Side-chain preferences of a nanobody against copper resistance protein C

A leucine at the end of a loop, just before a strand begins, distinguishes this site on copper resistance protein C from Dyella. It offers the nanobody both a backbone to hydrogen-bond with and a nonpolar side chain to rest against.

The target sequence is: MSLRHHFGTFLIAAACTVASLSASAHAILIDSTPKLNDTVSAGHVDMVFTYNSKIDQHRSRIVLVKEDKSETVLTIAANNTKPNELDTHADLTPGTYTIRWQALALDGHITRGDVPFTVTP

The starting nanobody sequence is: QVQLQESGGGLVQPGGSLRLSCAASGFTSDYKFWSWVRQAPGEGREWVSTINPSGGSAYYADSVKGRFTIARDNVKNTLYLLMDSLKSDDTAVYYCARMKEASILGAYWGQGTQVTVSS

Here is the predicted structure of the unmutated complex.
């Protein structure tokens, strides 16, 4: 009697759980500072990468790539008030740079992309 | 040569519905993501929705969840946005964007189609 009722209810609940998972996956970069192909002044450069969803800031990665293709992994500051952002900085001399970002979404998906920009005196 | 052409925009009353289409040609297989992005007058571009290559996973901005549906037809190479329960805040030019990576910043953009929600 009650067991058959609970079995049917359980199956319906499982179907609803599957529908929920389709709503919140990939991290998509939607804004950045520097902007794509932006020009910024030399010296201390604050950088912010904004995603469509929450990301694992600790396990995500930001790499600064220089013109000669040398790479530096930048330190990401924890930001509990804006969990959809990666915040970092670097002291930069004039030149052409690319940020190679890697975002880990909270559901375990990894996405990647590049943000080229230029530093002037 | 690559092409994106949006269509299906127009003038609609609040609470109305529209179906946008975006026909694509010439893109290589490394363009894995397909998105709708909109721009209201005097505003920056706002991400609306993204769909993965298989069409099995779709993502939406909070402002459109439950009202908009993104879909793709890989045979016709066409992207759709089904818009229901339209509000005045949805008034914008809607762009189709084809992306090699998970970022709208470096996407290839269409010309856009105007959606106007006005009583």
């Amino acid at each position: 009697m009650s067991l058959r009722h609970h079995f049917g209810t359980f199956l319906i609940a499982a179907a609803c759980t599957v529908a929920s998972l389709s709503a919140s996956a990939h991290a998509i970069l939607i804004d950045s500072t520097p902007k794509l192909n932006d020009t910024v002044s030399a010296g201390h450069v604050d950088m912010v990468f904004t995603y469509n969803s929450k990301i694992d800031q600790h396990r995500s990665r930001i790499v600064l790539v220089k013109e000669d293709k040398s790479e530096t992994v930048l330190t990401i500051a924890a930001n509990n008030t804006k969990p959809n952002e990666l915040d970092t900085h670097a002291d930069l001399t004039p030149g052409t740079y690319t940020i190679r970002w890697q975002a880990l979404a909270l559901d375990g998906h990894i996405t990647r992309g590049d943000v080229p920009f230029t530093v002037t005196p | 040569q690559v092409q994106l052409q949006e269509s299906g925009g127009g003038l609609v009353q609040p609470g109305g519905s529209l179906r946008l289409s975006c026909a694509a040609s010439g893109f290589t297989s490394d363009y894995k993501f397909w998105s709708w992005v909109r721009q209201a007058p005097g505003e920056g571009r706002e991400w609306v929705s993204t769909i993965n290559p298989s069409g099995g996973s779709a993502y939406y901005a909070d402002s459109v969840k439950g009202r908009f549906t993104i879909a793709r037809d890989n045979v016709k190479n066409t992207l759709y946005l089904l818009m229901d329960s339209l509000k005045s805040d949805d008034t914008a030019v809607y762009y189709c964007a084809r992306m090699k990576e998970a970022s709208i910043l470096g996407a290839y953009w269409g010309q856009g189609t105007q959606v106007t929600v006005s009583s």

All structures here are predictions, and the effect of each substitution is inferred from them rather than measured. Numbering runs sequentially along each chain and follows no antibody scheme.

The leucine is target L29. In the starting complex, A102 and I104 of the binder's CDR3 pair with its backbone, while S103 and L105 lie against it. Nearby, binder E101 meets target G113 and D114. Binder F33 in CDR1 and Y59 in CDR2 contact target H26, T50 in CDR2 contacts target I28, and framework W47 rests on target I30 and N52. Each candidate is compared with the parent sequence, the best design up to that point, and all substitutions are in the binder.

For this binder, Y59H+S103M is predicted to hinder binding. The tyrosine hydrogen-bonds to target H26 and the serine sits against target L29, but the candidate has no reliable pose, so neither replacement can be singled out.

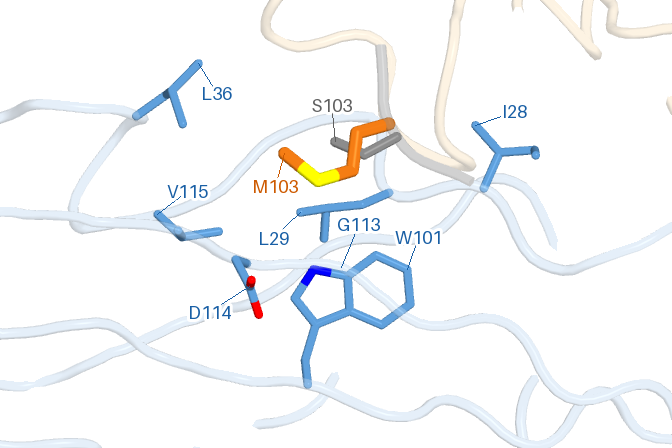
S103M is shown near target I28, L29, L36 and W101, with the old side chain gray, the new one orange and target residues blue. Only one of the repeated predictions is pictured each time, with dashes for its possible hydrogen bonds; some don't hold up in repeat predictions, and the text doesn't count them.

For the E101H+S103F variant, we would expect much weaker binding than for the parent sequence. Histidine removes an acid from beside target D114, while phenylalanine puts a large ring where serine meets target L29. The complex is too uncertain to show what either does.

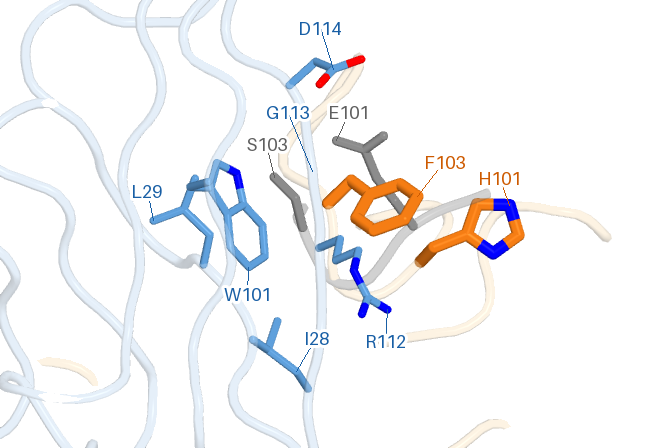
E101H+S103F is shown with target L29, W101, G113 and D114.

With E101Q+I104L in place, the binder is predicted to outperform the parent sequence, and both substitutions are carried forward. Like the glutamate, Q101 touches target G113 and bonds to the backbone of D114, but it replaces a close approach of like charges with a further hydrogen bond to D114. L104 keeps the isoleucine's contacts with target L29 and I30. The binder shifts, parting F33 from target H26 and A102 from target I28. Relief of repulsion is a plausible cause of the gain, although the leucine may contribute.

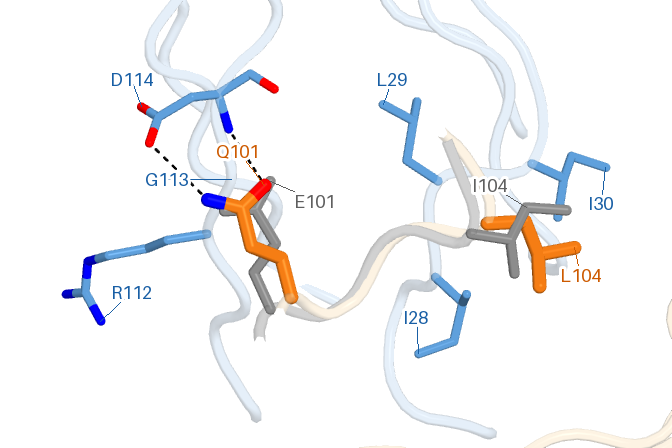
E101Q+I104L is shown with target L29, I30, G113 and D114.

The modeled complex suggests that L105F greatly loosens binding. In the parent sequence, this CDR3 leucine lies among target L29, D31 and L36. Phenylalanine also reaches S32, K35 and V115, but the binder moves, perhaps because the ring cannot be housed without disturbing the fit.

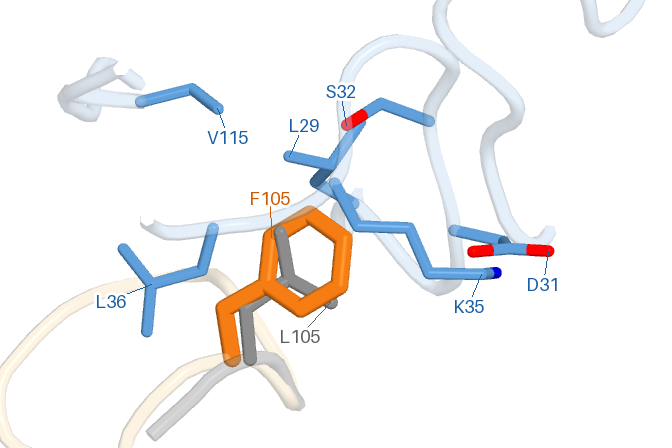
L105F is shown among target L29, D31, S32, K35, L36 and V115, with the old binder laid onto the new pose.

Q101E+A102E seems not to matter for predicted binding, and the parent sequence stays. Position 101 loses its added hydrogen bond to target D114. In a shifted pose, E102 keeps the alanine's contacts with target L29 and T111, touches I28 and hydrogen-bonds to H26. A gain at one position may offset a loss at the other.

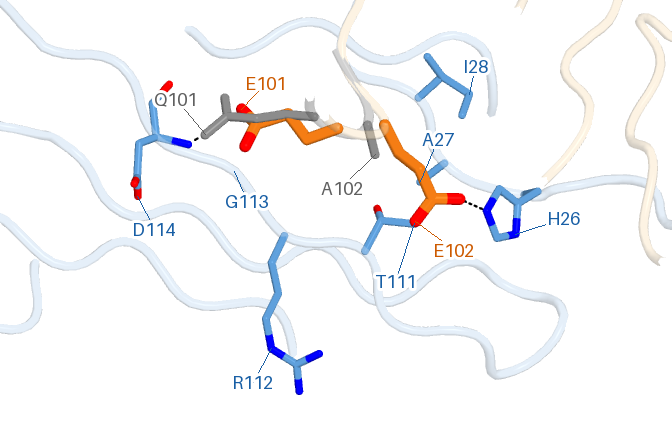
Q101E+A102E is shown with target H26, I28, T111 and D114, with the old binder laid onto the new pose.

Where S103T is made, predicted affinity slips. Threonine stays against target L29, as serine does, and adds a hydrogen bond to its backbone, so the contacts do not explain the decline.

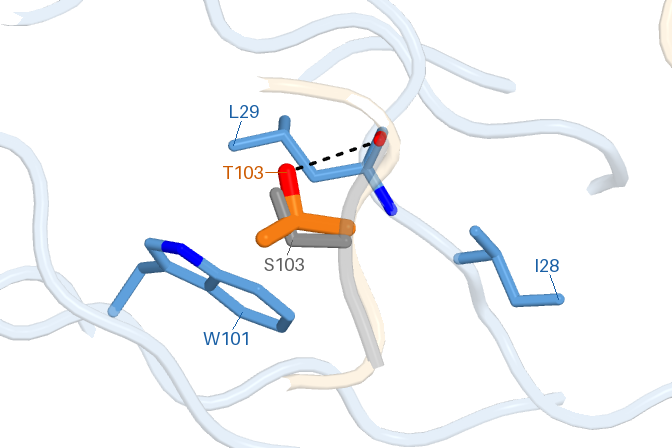
S103T is shown with target I28, L29 and W101, with the old binder laid onto the new pose.

T50M is predicted to hinder this binder. The CDR2 threonine now only grazes target I28. Methionine packs against it more fully, but binder Q101 loses its added hydrogen bond to target D114, suggesting that the longer side chain carries a cost elsewhere in the interface.

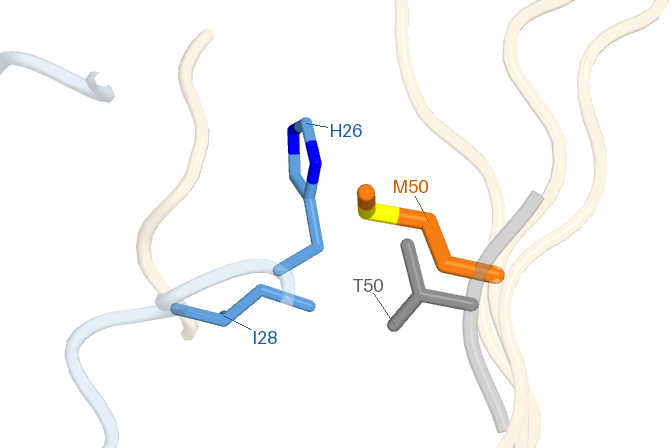
T50M is shown with target H26 and I28.

For S103T+L105F, we would expect far weaker binding than for the parent sequence. Both original residues lie against target L29, and their replacements cannot be placed with confidence. The result agrees with the penalty each substitution carries alone.

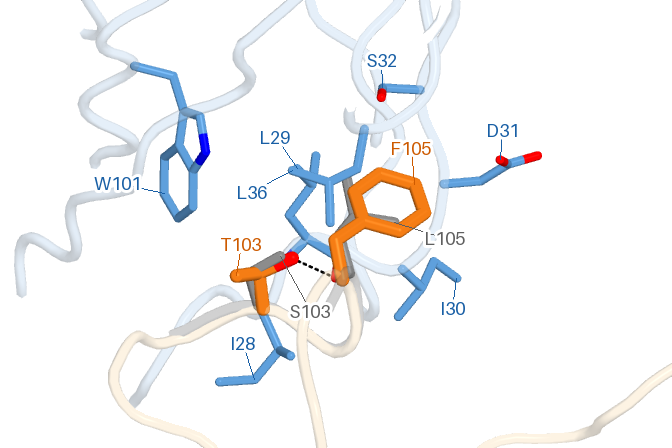
S103T+L105F is shown with target L29, D31, L36 and W101.

With Y59F+L105F, the binder is predicted to underperform the parent sequence by a wide margin. Without the hydroxyl, position 59 loses its hydrogen bond to target H26, although the ring lies along S24, A25 and H26. F105 again extends to target S32, K35 and V115. Since L105F alone is very costly, the part played by Y59F is unclear.

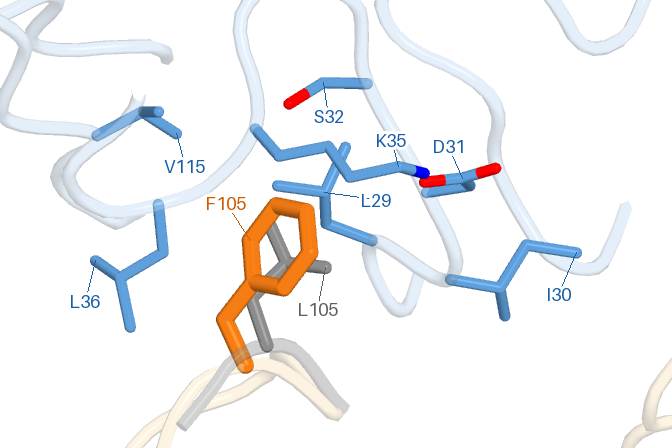
L105F is shown with target L29, D31, S32, K35, L36 and V115.

Modeling suggests that N52F+M99W sharply loosens binding. In the parent sequence, N52 of CDR2 has no consistent target contact, and M99 of CDR3 only brushes target I28. No dependable pose emerges with the two aromatic residues, leaving the cause unresolved.

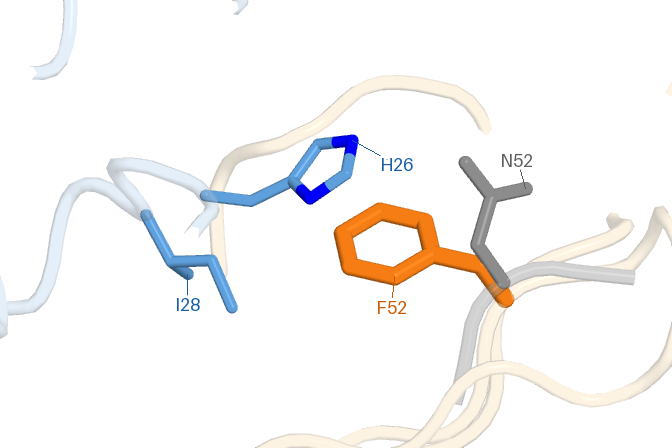
Binder N52F is shown with target H26 and I28.

N52R+Y59G seems to help predicted binding, and this candidate becomes the parent sequence. Arginine makes a glancing contact with target H26, where asparagine has no steady partner. Glycine gives up the tyrosine's packing and hydrogen bond with H26 and only skims target S24 and A25. These sparse contacts do not explain the gain. The binder does shift, possibly into a better fit, but neither substitution can take the credit alone.

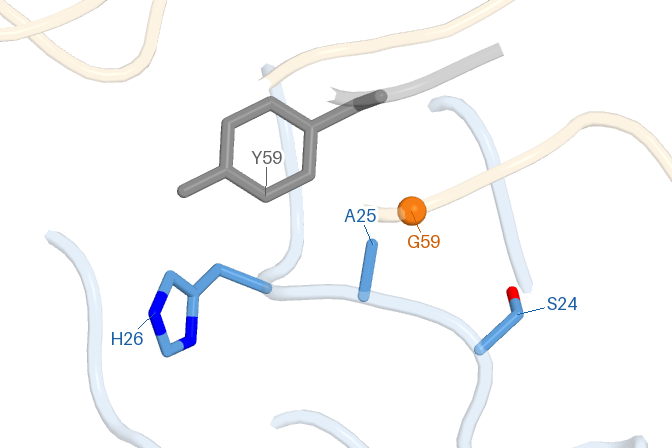
Y59G is shown with target S24, A25 and H26.

Where A102I+L105S is made, computed affinity falls steeply. The pair adds branched bulk where alanine meets target L29 and T111, and removes the leucine that covers target L29, D31 and L36. Crowding and lost nonpolar contact are both possible, but there is no trustworthy pose to confirm either.

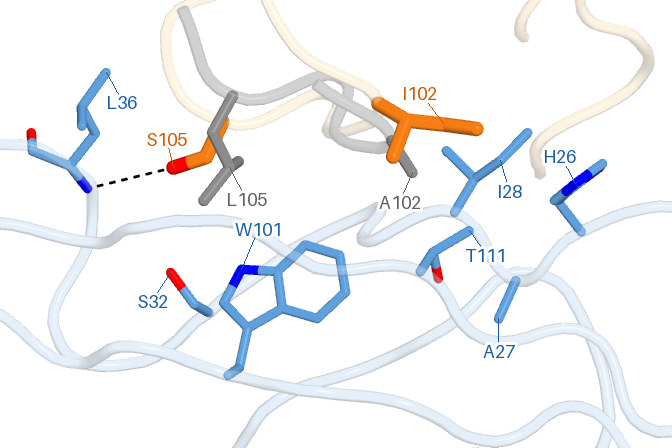
A102I+L105S is shown with target I28, S32, L36 and T111.

For this binder, S103I+L105F is predicted to hinder binding severely. I103 reaches beyond target L29 to L36 and W101, and F105 adds target I30, S32 and K35. As the binder moves, T50 and A102 gain packing, but Q101 loses its contact with target G113 and its added bond to D114. The extra bulk may draw CDR3 away from its polar contacts.

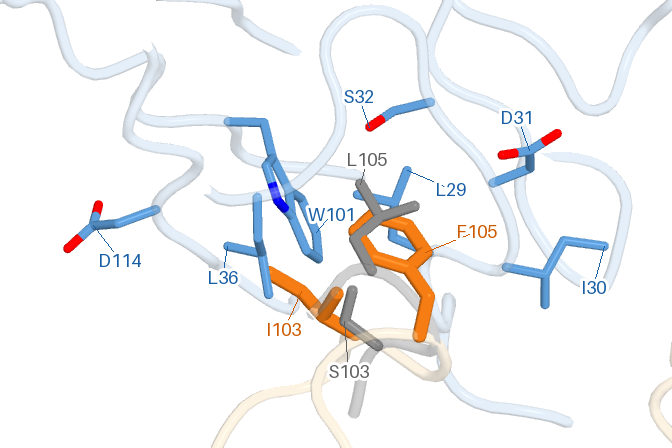
S103I+L105F is shown with target L29, I30, L36, W101 and D114.

For the G59H+L104F variant, we would expect weaker binding than for the parent sequence. Histidine restores the packing and hydrogen bond with target H26 that glycine lacks, and F104 adds target I28 to the leucine's contacts with L29 and I30. The pose changes, bringing binder T50 against I28, while Q101 again loses its added bond to target D114. Either substitution could be responsible.

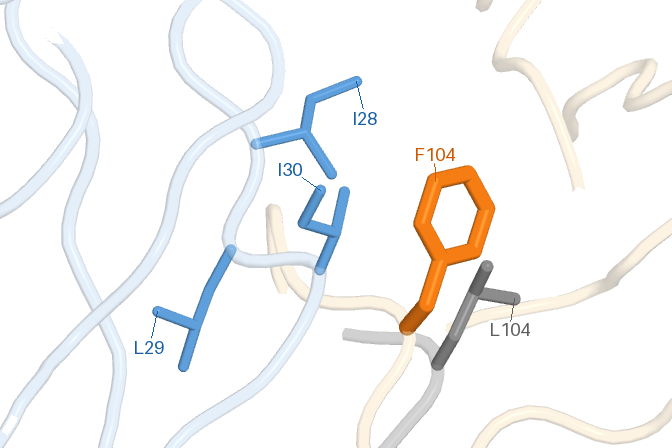
L104F is shown with target I28, L29 and I30.

With L105F alone in place, the binder is predicted to underperform the current parent sequence. As before, the ring keeps the leucine's partners, adds target S32, K35 and V115, and is accompanied by a shift in pose. The penalty is smaller here, but its recurrence suggests that leucine fits this patch better.

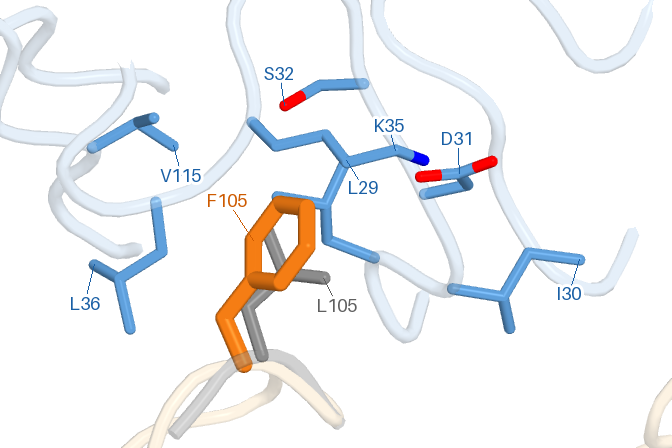
L105F is shown with target L29, D31, S32, K35, L36 and V115.

The modeled complex suggests that L104Y greatly loosens binding. Tyrosine keeps the backbone bond to target L29 and the contact with I30, and also touches I28, while binder Q101 loses its added bond to target D114. The same exchange accompanies F104, so an aromatic ring here may unsettle the neighboring part of CDR3.

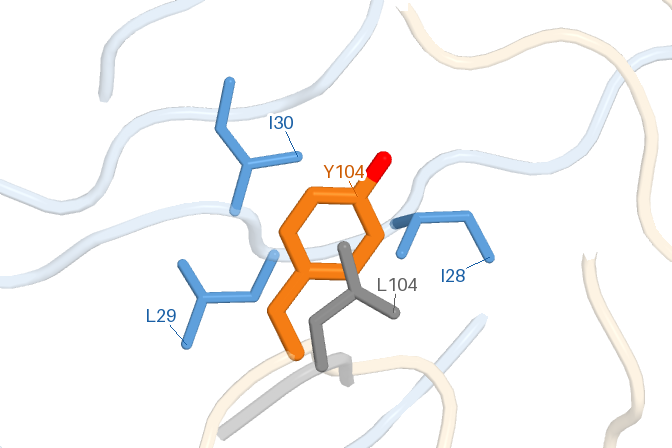
L104Y is shown with target I28, L29 and I30.

R52L seems to help binding in the prediction and is retained. Leucine settles against target H26, which arginine scarcely reaches, and the adjusted pose brings binder T50 onto target I28. A medium-sized aliphatic side chain probably suits the histidine ring better than a long, charged one.

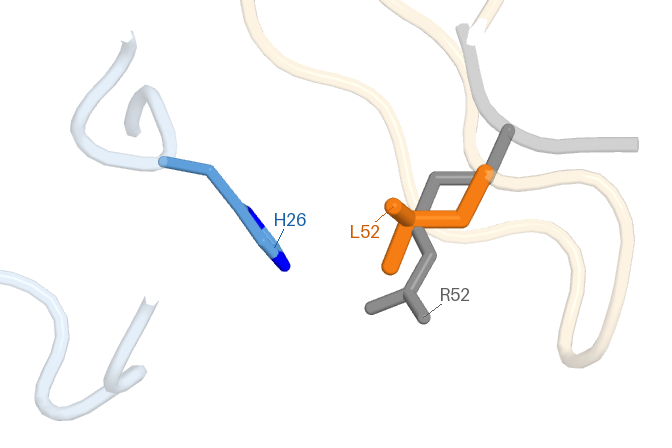
R52L is shown with target H26.

The best design overall is therefore N52L+Y59G+E101Q+I104L. It has a confidently modeled interface and is predicted to bind far better than the starting nanobody.

Its sequence is: QVQLQESGGGLVQPGGSLRLSCAASGFTSDYKFWSWVRQAPGEGREWVSTILPSGGSAGYADSVKGRFTIARDNVKNTLYLLMDSLKSDDTAVYYCARMKQASLLGAYWGQGTQVTVSS

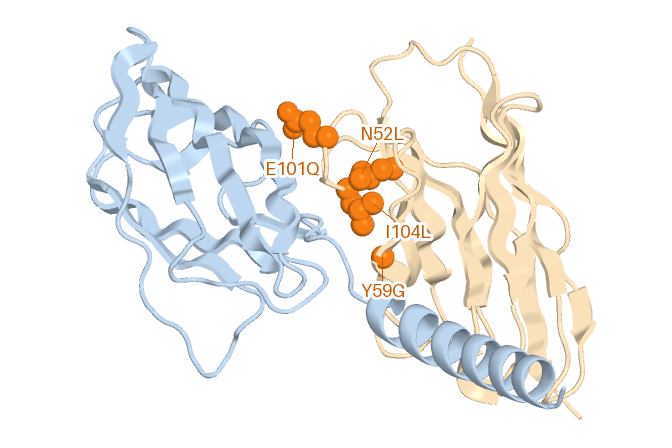
The whole final complex is shown with the target pale blue, the binder pale orange and the side chains that differ from the start as orange spheres.

Against this target, the predictions favor an interface carried by binder positions 101 to 105, with the backbones of 102 and 104 paired to target L29. At 101 they favor a neutral amide that hydrogen-bonds to target D114, although glutamate is tolerated alongside E102. Alanine suffices at 102, serine is preferred at 103, and leucines serve at 104 against target I30 and at 105 against target L29, D31 and L36. In support, binder L52 covers target H26, T50 meets target I28 and W47 rests on target N52, while position 59 can be as small as glycine.

The predictions argue against aromatic rings at 104 and 105, methionine at 50 and larger residues at 103, although only threonine is examined alone there. Added contacts often accompany weaker predicted binding at this site, so side chains of modest size that preserve the bonds to target L29 and D114 are the better expectation.